Tuning a nanobody against a four-helix bundle

The target is a four-helix bundle protein, and the sequence shown may be just one domain of it.

Target sequence: MAARHNFRKLTIWKEGIELAKETYSTTKIFPTSETYSLTSQMQMCAVSIPSNIAEGTAKRTGKHFLQYLDNSLGSAFEWETQLIIAFEIGYVSKETFKHLERKVQSIQGMITRFIENIEKNIS

The site considered here brings together target residues K28 to T32 and the region from I84 to F97, where a short loop joins two helices. The binder is a 121-residue nanobody with three variable loops, CDR1, CDR2 and CDR3.

Starting design: QVQLVESGGGLVQAGGSLRLSCAASGFTFPVWRMEWYRQAPGKEREGLAFILGNGHGTRYADSVKGRFTISRDNAKNTVYLQMNSLKPEDTAVYYCNVELKLGFLDVDSYWGQGTQVTVSA

Backbone model:
Amino acid sequence: MAARHNFRKLTIWKEGIELAKETYSTTKIFPTSETYSLTSQMQMCAVSIPSNIAEGTAKRTGKHFLQYLDNSLGSAFEWETQLIIAFEIGYVSKETFKHLERKVQSIQGMITRFIENIEKNIS
Amino acid sequence: QVQLVESGGGLVQAGGSLRLSCAASGFTFPVWRMEWYRQAPGKEREGLAFILGNGHGTRYADSVKGRFTISRDNAKNTVYLQMNSLKPEDTAVYYCNVELKLGFLDVDSYWGQGTQVTVSA
């Protein structure tokens, strides 16, 4: 499997980077009481989505690559949960929530389809 | 019953200042983020600033950043917009707004009647 150079061309990685950028912008206005709580958790979770994808491309087997893609997908679900919490406690507007929800769900779908393609190639 | 009542508008010369107030009632004011919007004649409504329920966390539109300051007094159930260095293009009706939760993942938007701000050259 091609090494780390291919990850920069992956749509899932590019969209993960964009979600991370929007996460930093969105959480910038959260209360300072959240700095080491929801703000930190969402930022770290968003960063882990593209990070796990990139790390997975360096793995020698498709099975190991899938483990990292599973981790990335898990981070995308965790991030969506954190977004819902932020919306429910009034930190984000309905417009921002709908926009970001749509983005993360798109990323989840793309990672899922990518996992399915990898699974076909190793069976 | 949710009510938002804006006040403090008026006529002011360019370069001047005004402070708008929005008195809120009918909901648990300190919980909810509050926003200011404006609408000039013939233009779409523009979001200007918001403030989170605890008074921390503010955001401003680029058109007013550095000139306008949003604040709130949770003891008085009032949100404010301090407007400095006013320009003729700031002439508009100014509205306050709250999004209140109706249920899980569901909100509704409530508006005041607005207060007119007119900035003369």

Numbering runs sequentially along each chain and follows no antibody scheme. All structures and binding effects described here are computed predictions, not measurements. Each step applies mutations to the reference, the best design so far, which is initially the starting design. All mutations are in the binder.

1. What does F50V+N54D do in CDR2? Prediction: a large gain. The starting design cannot be placed on the target with confidence, but this variant can. Binder V50 rests against target I29, while D54 only grazes target P31. A compact hydrophobic side chain may fit beside I29 better than a ring, although either mutation could be responsible. Both carry forward into the new reference.

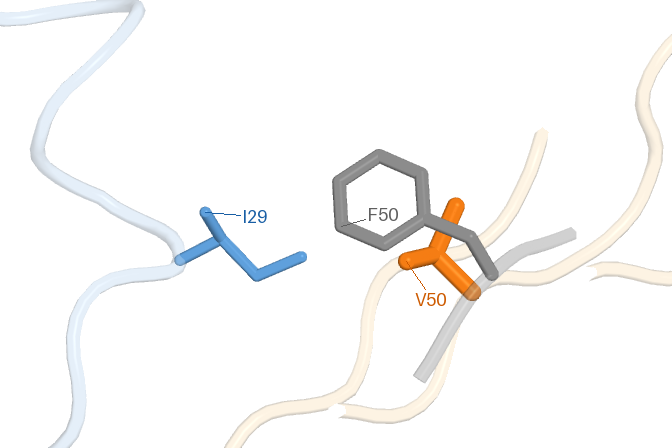
F50V is shown near target I29, with the old side chain in gray, the new one in orange and target residues in blue. These views use one predicted model apiece and draw its polar contacts as dashes; only those that persist from model to model count as bonds in the text.

2. How does F104L+D106E fare in CDR3? Prediction: the modelled interface deteriorates. Binder F104 lies against target I84 and E88, whereas leucine keeps only E88. Position 106 skims target F87 with either acid, and binder E99 loses its packing against target K94. The ring's reach toward hydrophobic I84 may matter, but the mutations are not tested separately. The reference stays.

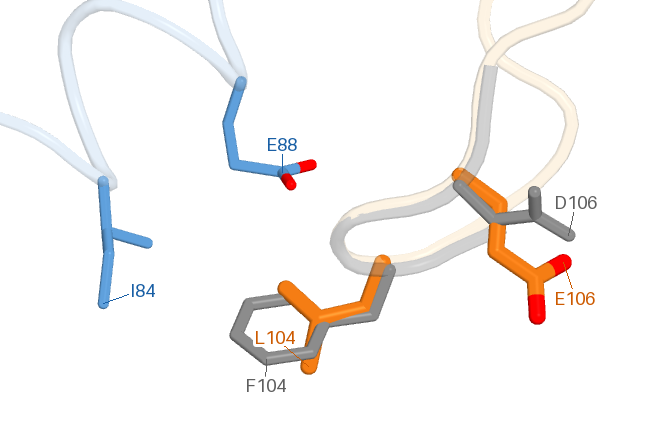
F104L+D106E is shown with target I84 and E88.

3. What follows from L52P+D106S? Prediction: a large loss, with no dependable placement on the target. In the reference, binder L52 nestles against target I29, P31 and Y91, while D106 hardly meets target F87. Proline is the likelier cause, since it shortens a hydrophobic side chain and restricts the CDR2 backbone. Neither mutation is kept.

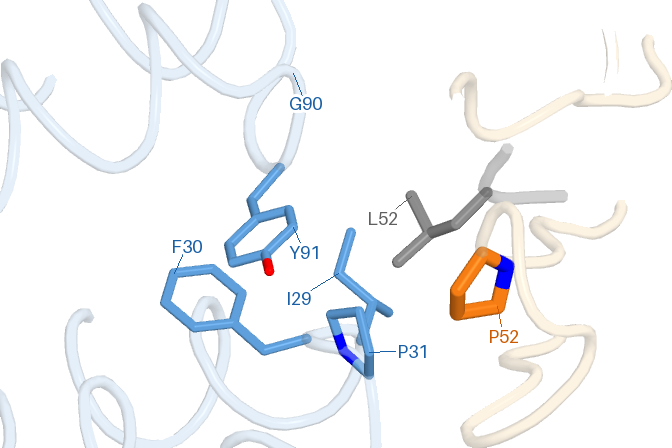
L52P is shown with target I29, F30, P31, G90 and Y91.

4. What about V50A+L105E? Prediction: the pair is expected to hurt greatly, and the binding orientation becomes uncertain. Alanine trims the side chain that meets target I29. Binder L105 sits among target I84, F87, E88 and F97, with a backbone hydrogen bond to E88. Glutamate would put a charge into this largely hydrophobic patch, next to another acid, which plausibly costs more than the trimming. The reference is unchanged.

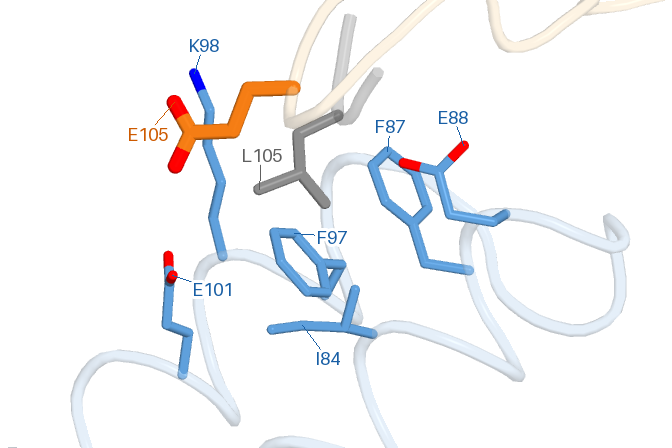
L105E is shown with target I84, F87, E88, F97, K98 and E101.

5. How does CDR3 respond to F104K+V107D? Prediction: binding is predicted to weaken sharply, and no reliable arrangement emerges. Binder F104 covers target I84 and E88, and V107 leans on target F87 and K94. Each new charge has an opposite charge nearby on the target, yet the pair fails, perhaps because these positions mainly supply nonpolar packing. Both mutations are dropped.

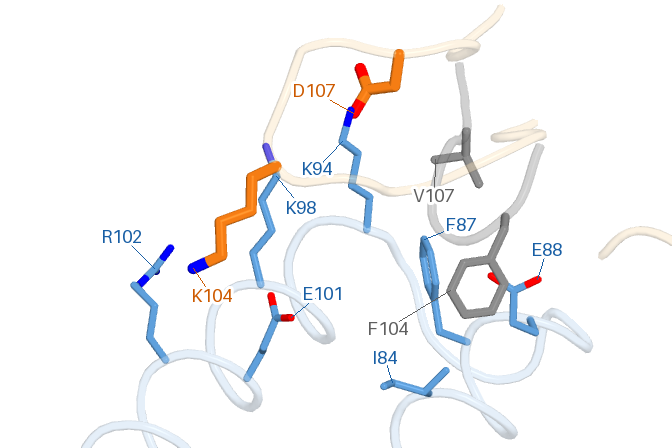
F104K+V107D is laid onto the earlier design's pose, with target I84, F87, E88, K94, K98, E101 and R102.

6. What is the effect of G103D+F104A? Prediction: a large loss that leaves the binder's position unresolved. Alanine removes the ring that lies on target I84 and E88. Binder G103 only brushes E88, but an aspartate there could be repelled by it and could restrict the loop's shape. The reference holds.

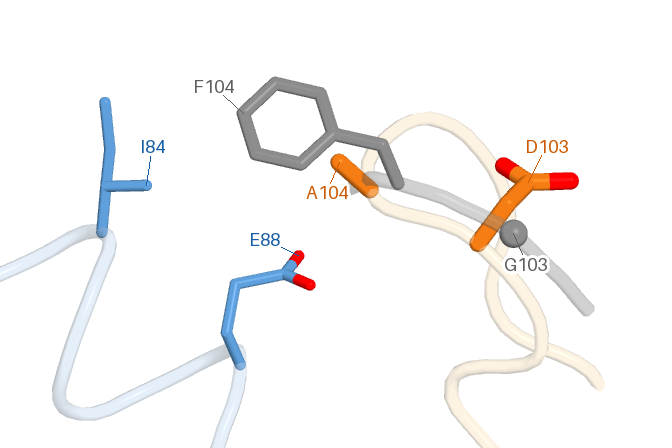
G103D+F104A is laid onto the earlier design's pose, with target I84 and E88.

7. Where does V50Y+F104Y lead? Prediction: the modelled interface deteriorates severely, with no convincing fit. Tyrosine returns a ring to binder position 50, beside target I29, and adds a hydroxyl at 104, near target I84 and E88. The starting design also has a ring at 50 and cannot be placed, so crowding there is a reasonable guess. F104Y alone remains untested, and neither mutation is retained.

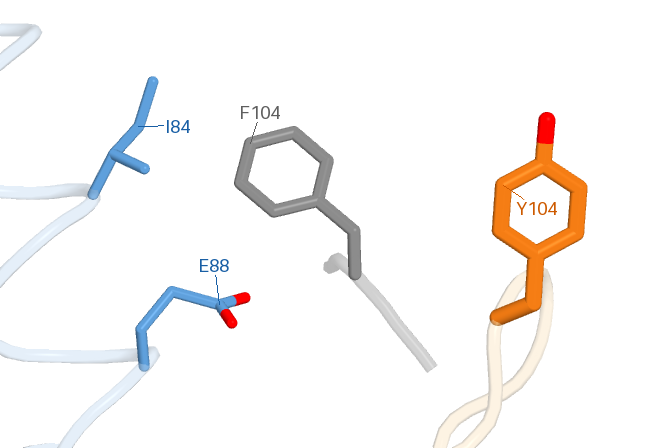
F104Y is laid onto the earlier design's pose, with target I84 and E88.

8. What happens with F104G+L105I? Prediction: a large loss, again without a trustworthy placement. Glycine strips away the side chain that meets target I84 and E88. Isoleucine is as hydrophobic as leucine but branches closer to the backbone, so it may sit differently against target F87 and F97. The missing ring could be explanation enough, and the reference stays.

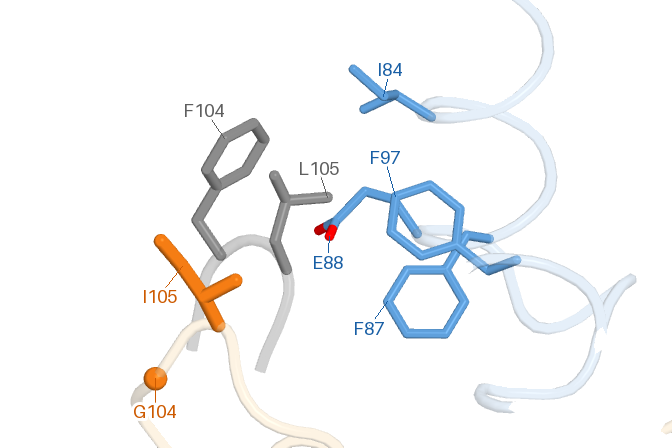
F104G+L105I is laid onto the earlier design's pose, with target I84, F87, E88 and F97.

9. How does D54F+V107M compare? Prediction: it is expected to hurt badly, and the binder no longer docks convincingly. Phenylalanine adds bulk where binder D54 just reaches target P31. Methionine puts a longer, flexible chain where V107 meets target F87 and K94. Either could disturb the fit, but the contacts do not show which. Both are discarded.

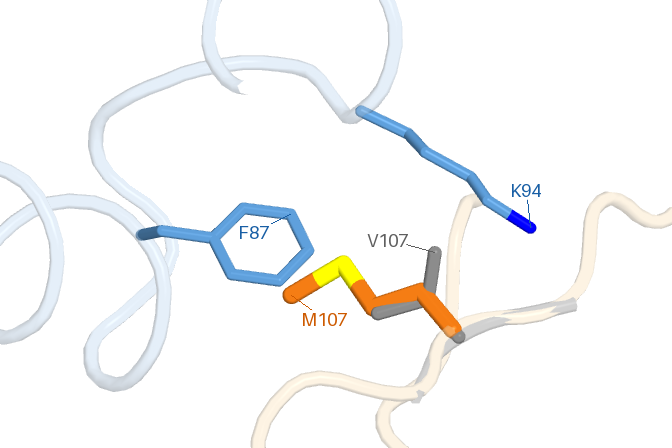
V107M is shown with target F87 and K94.

10. What comes of L52I+K101R? Prediction: the modelled interface improves. Binder I52 gives up leucine's contacts with target I29 and P31, keeps Y91 and reaches G90. R101 preserves the salt bridge to target E88, and now also packs against it and hydrogen-bonds to its backbone. Binder W32 settles onto target I89 and G90, while V107 loses its packing on target K94. A closer fit around the target's loop may explain the gain, and both mutations enter the reference.

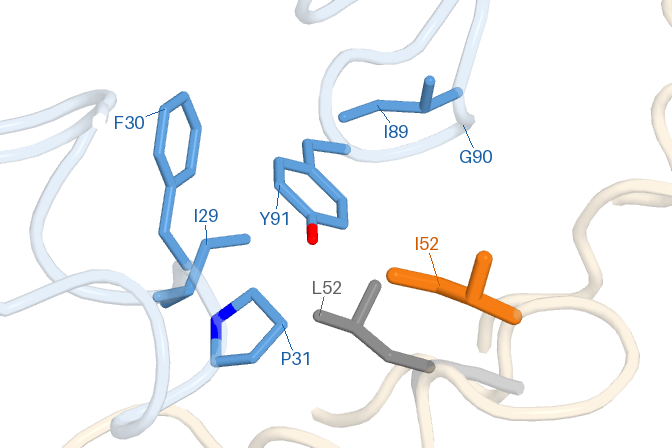
L52I is shown with target I29, F30, P31, I89, G90 and Y91.

11. What does G103D+F104M bring? Prediction: a large loss. Binder D103 makes no lasting target contact, where glycine grazes target E88. M104 loses target I84 and scarcely reaches E88. A flexible chain seems a poor substitute for the flat ring, though the aspartate may share the blame. The step 10 reference stands.

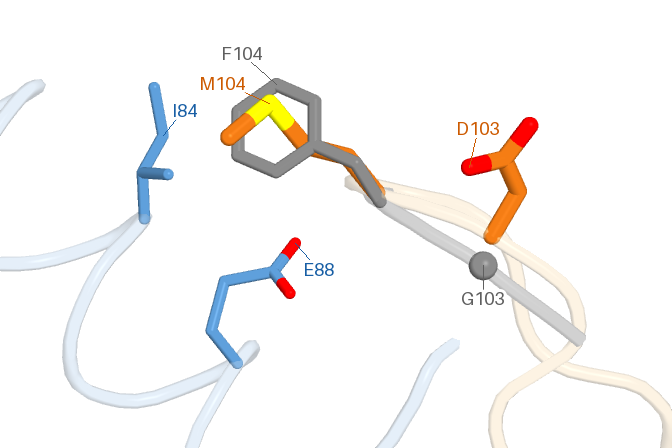
G103D+F104M is shown with target I84 and E88.

12. And G103A+V107S? Prediction: the pair is predicted to weaken binding greatly. Binder A103 skims target E88 just as glycine does. S107 keeps the backbone hydrogen bond to target K94 but loses valine's packing on F87. Elsewhere, binder R33 gains a hydrogen bond to the backbone of target Y91, and I52 trades target G90 for I29 and P31. These additions do not compensate, possibly because covering F87 matters more or the loop needs its glycine. Neither mutation carries forward.

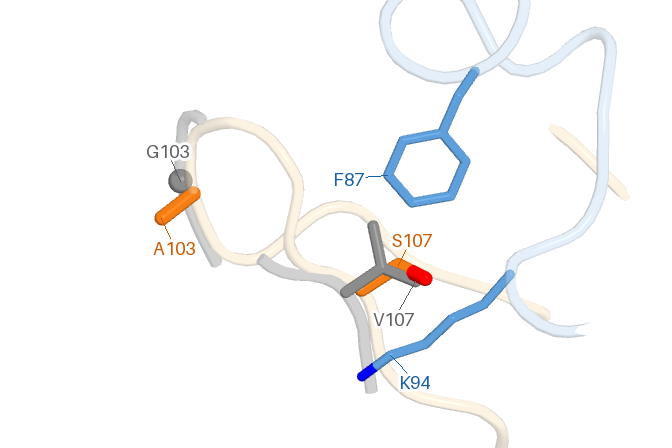
G103A+V107S is shown with target F87 and K94.

13. How does I52E+F104L turn out? Prediction: a large loss, with the binding orientation in doubt. Glutamate puts a charge where binder I52 lies against target G90 and Y91, and leucine replaces the ring on target I84 and E88. F104L accompanies a milder loss in step 2, which points toward I52E, though the references differ. The current one stays.

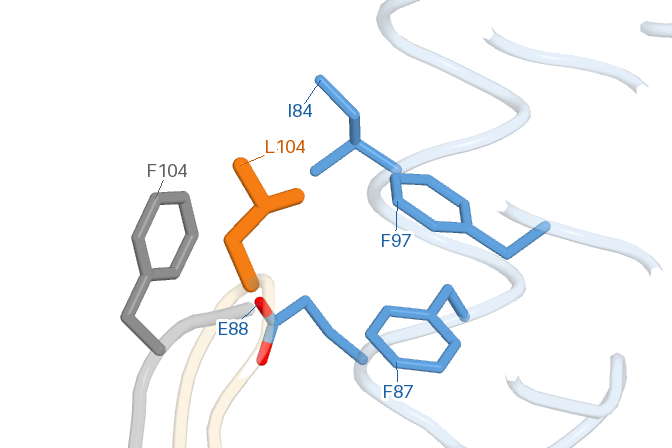
F104L is shown with target I84, F87, E88 and F97.

14. What results from F29Y+R101K? Prediction: a gain. Binder position 29, in CDR1, has no persistent target contact with either ring. The restored K101 keeps the packing and salt bridge with target E88 but lacks arginine's hydrogen bond to its backbone. The contacts do not explain the improvement, though they suggest that this extra bond is dispensable. This variant becomes the reference.

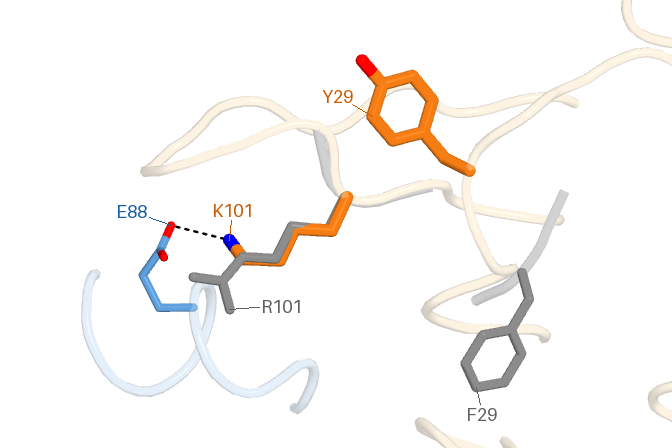
F29Y+R101K is shown with target E88.

15. What does E99N+L105K do in CDR3? Prediction: the modelled interface deteriorates greatly, and no credible placement is found. Binder E99 lies against target S93 and K94 and hydrogen-bonds to the K94 backbone, which the shorter asparagine may not reach. Lysine brings a charge into the patch around target I84, F87 and F97. Together with step 4, this suggests that neither charge suits position 105, though both tests include another mutation. The reference is unchanged.

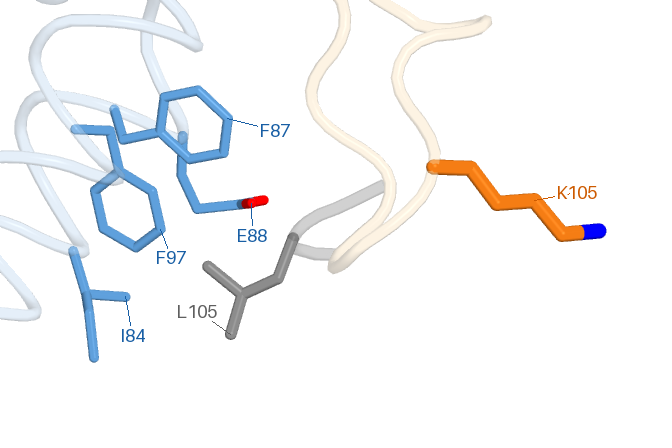
L105K is laid onto the earlier design's pose, with target I84, F87, E88 and F97.

The best design overall comes from step 14 and differs from the start by F29Y+F50V+L52I+N54D. It represents a large predicted gain, with moderate confidence in the modelled interface.

Final design: QVQLVESGGGLVQAGGSLRLSCAASGFTYPVWRMEWYRQAPGKEREGLAVIIGDGHGTRYADSVKGRFTISRDNAKNTVYLQMNSLKPEDTAVYYCNVELKLGFLDVDSYWGQGTQVTVSA

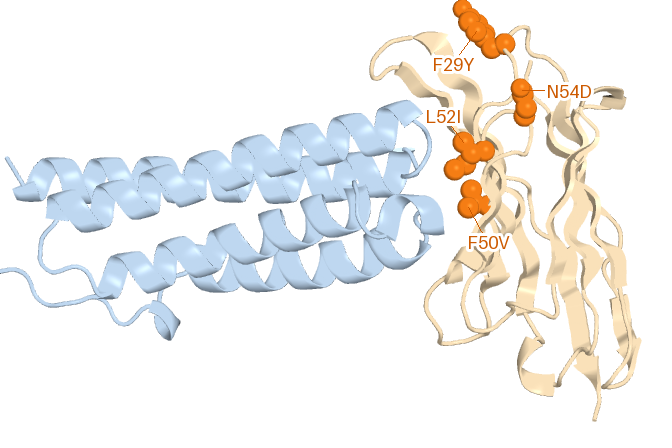
The final complex is shown with the target in pale blue, the binder in pale orange and the side chains that differ from the start as orange spheres.

What does this target want from a binder? The predictions favor hydrophobic CDR3 side chains over target I84, F87 and F97: phenylalanine at 104, leucine at 105 and valine at 107, with glycine retained at 103. They also favor a positive side chain at binder 101 to pair with target E88, and compact hydrophobic residues in CDR2, valine at 50 and isoleucine at 52, the latter against target G90 and Y91.

In the final model, binder W32 and R33 cover the target's loop around G90, E99 and S109 meet target K94, and R59 hydrogen-bonds to the backbone of target K28 and F30. Framework residues R45 and D62 form salt bridges with target E95 and K28, respectively. Of these supporting positions, only 99 is ever mutated.

The predictions argue against charges at binder 52, 104, 105 or 107, proline at 52, aspartate at 103, a ring at 50 and loss of the ring at 104. Because every step pairs two mutations, each of these preferences is an inference.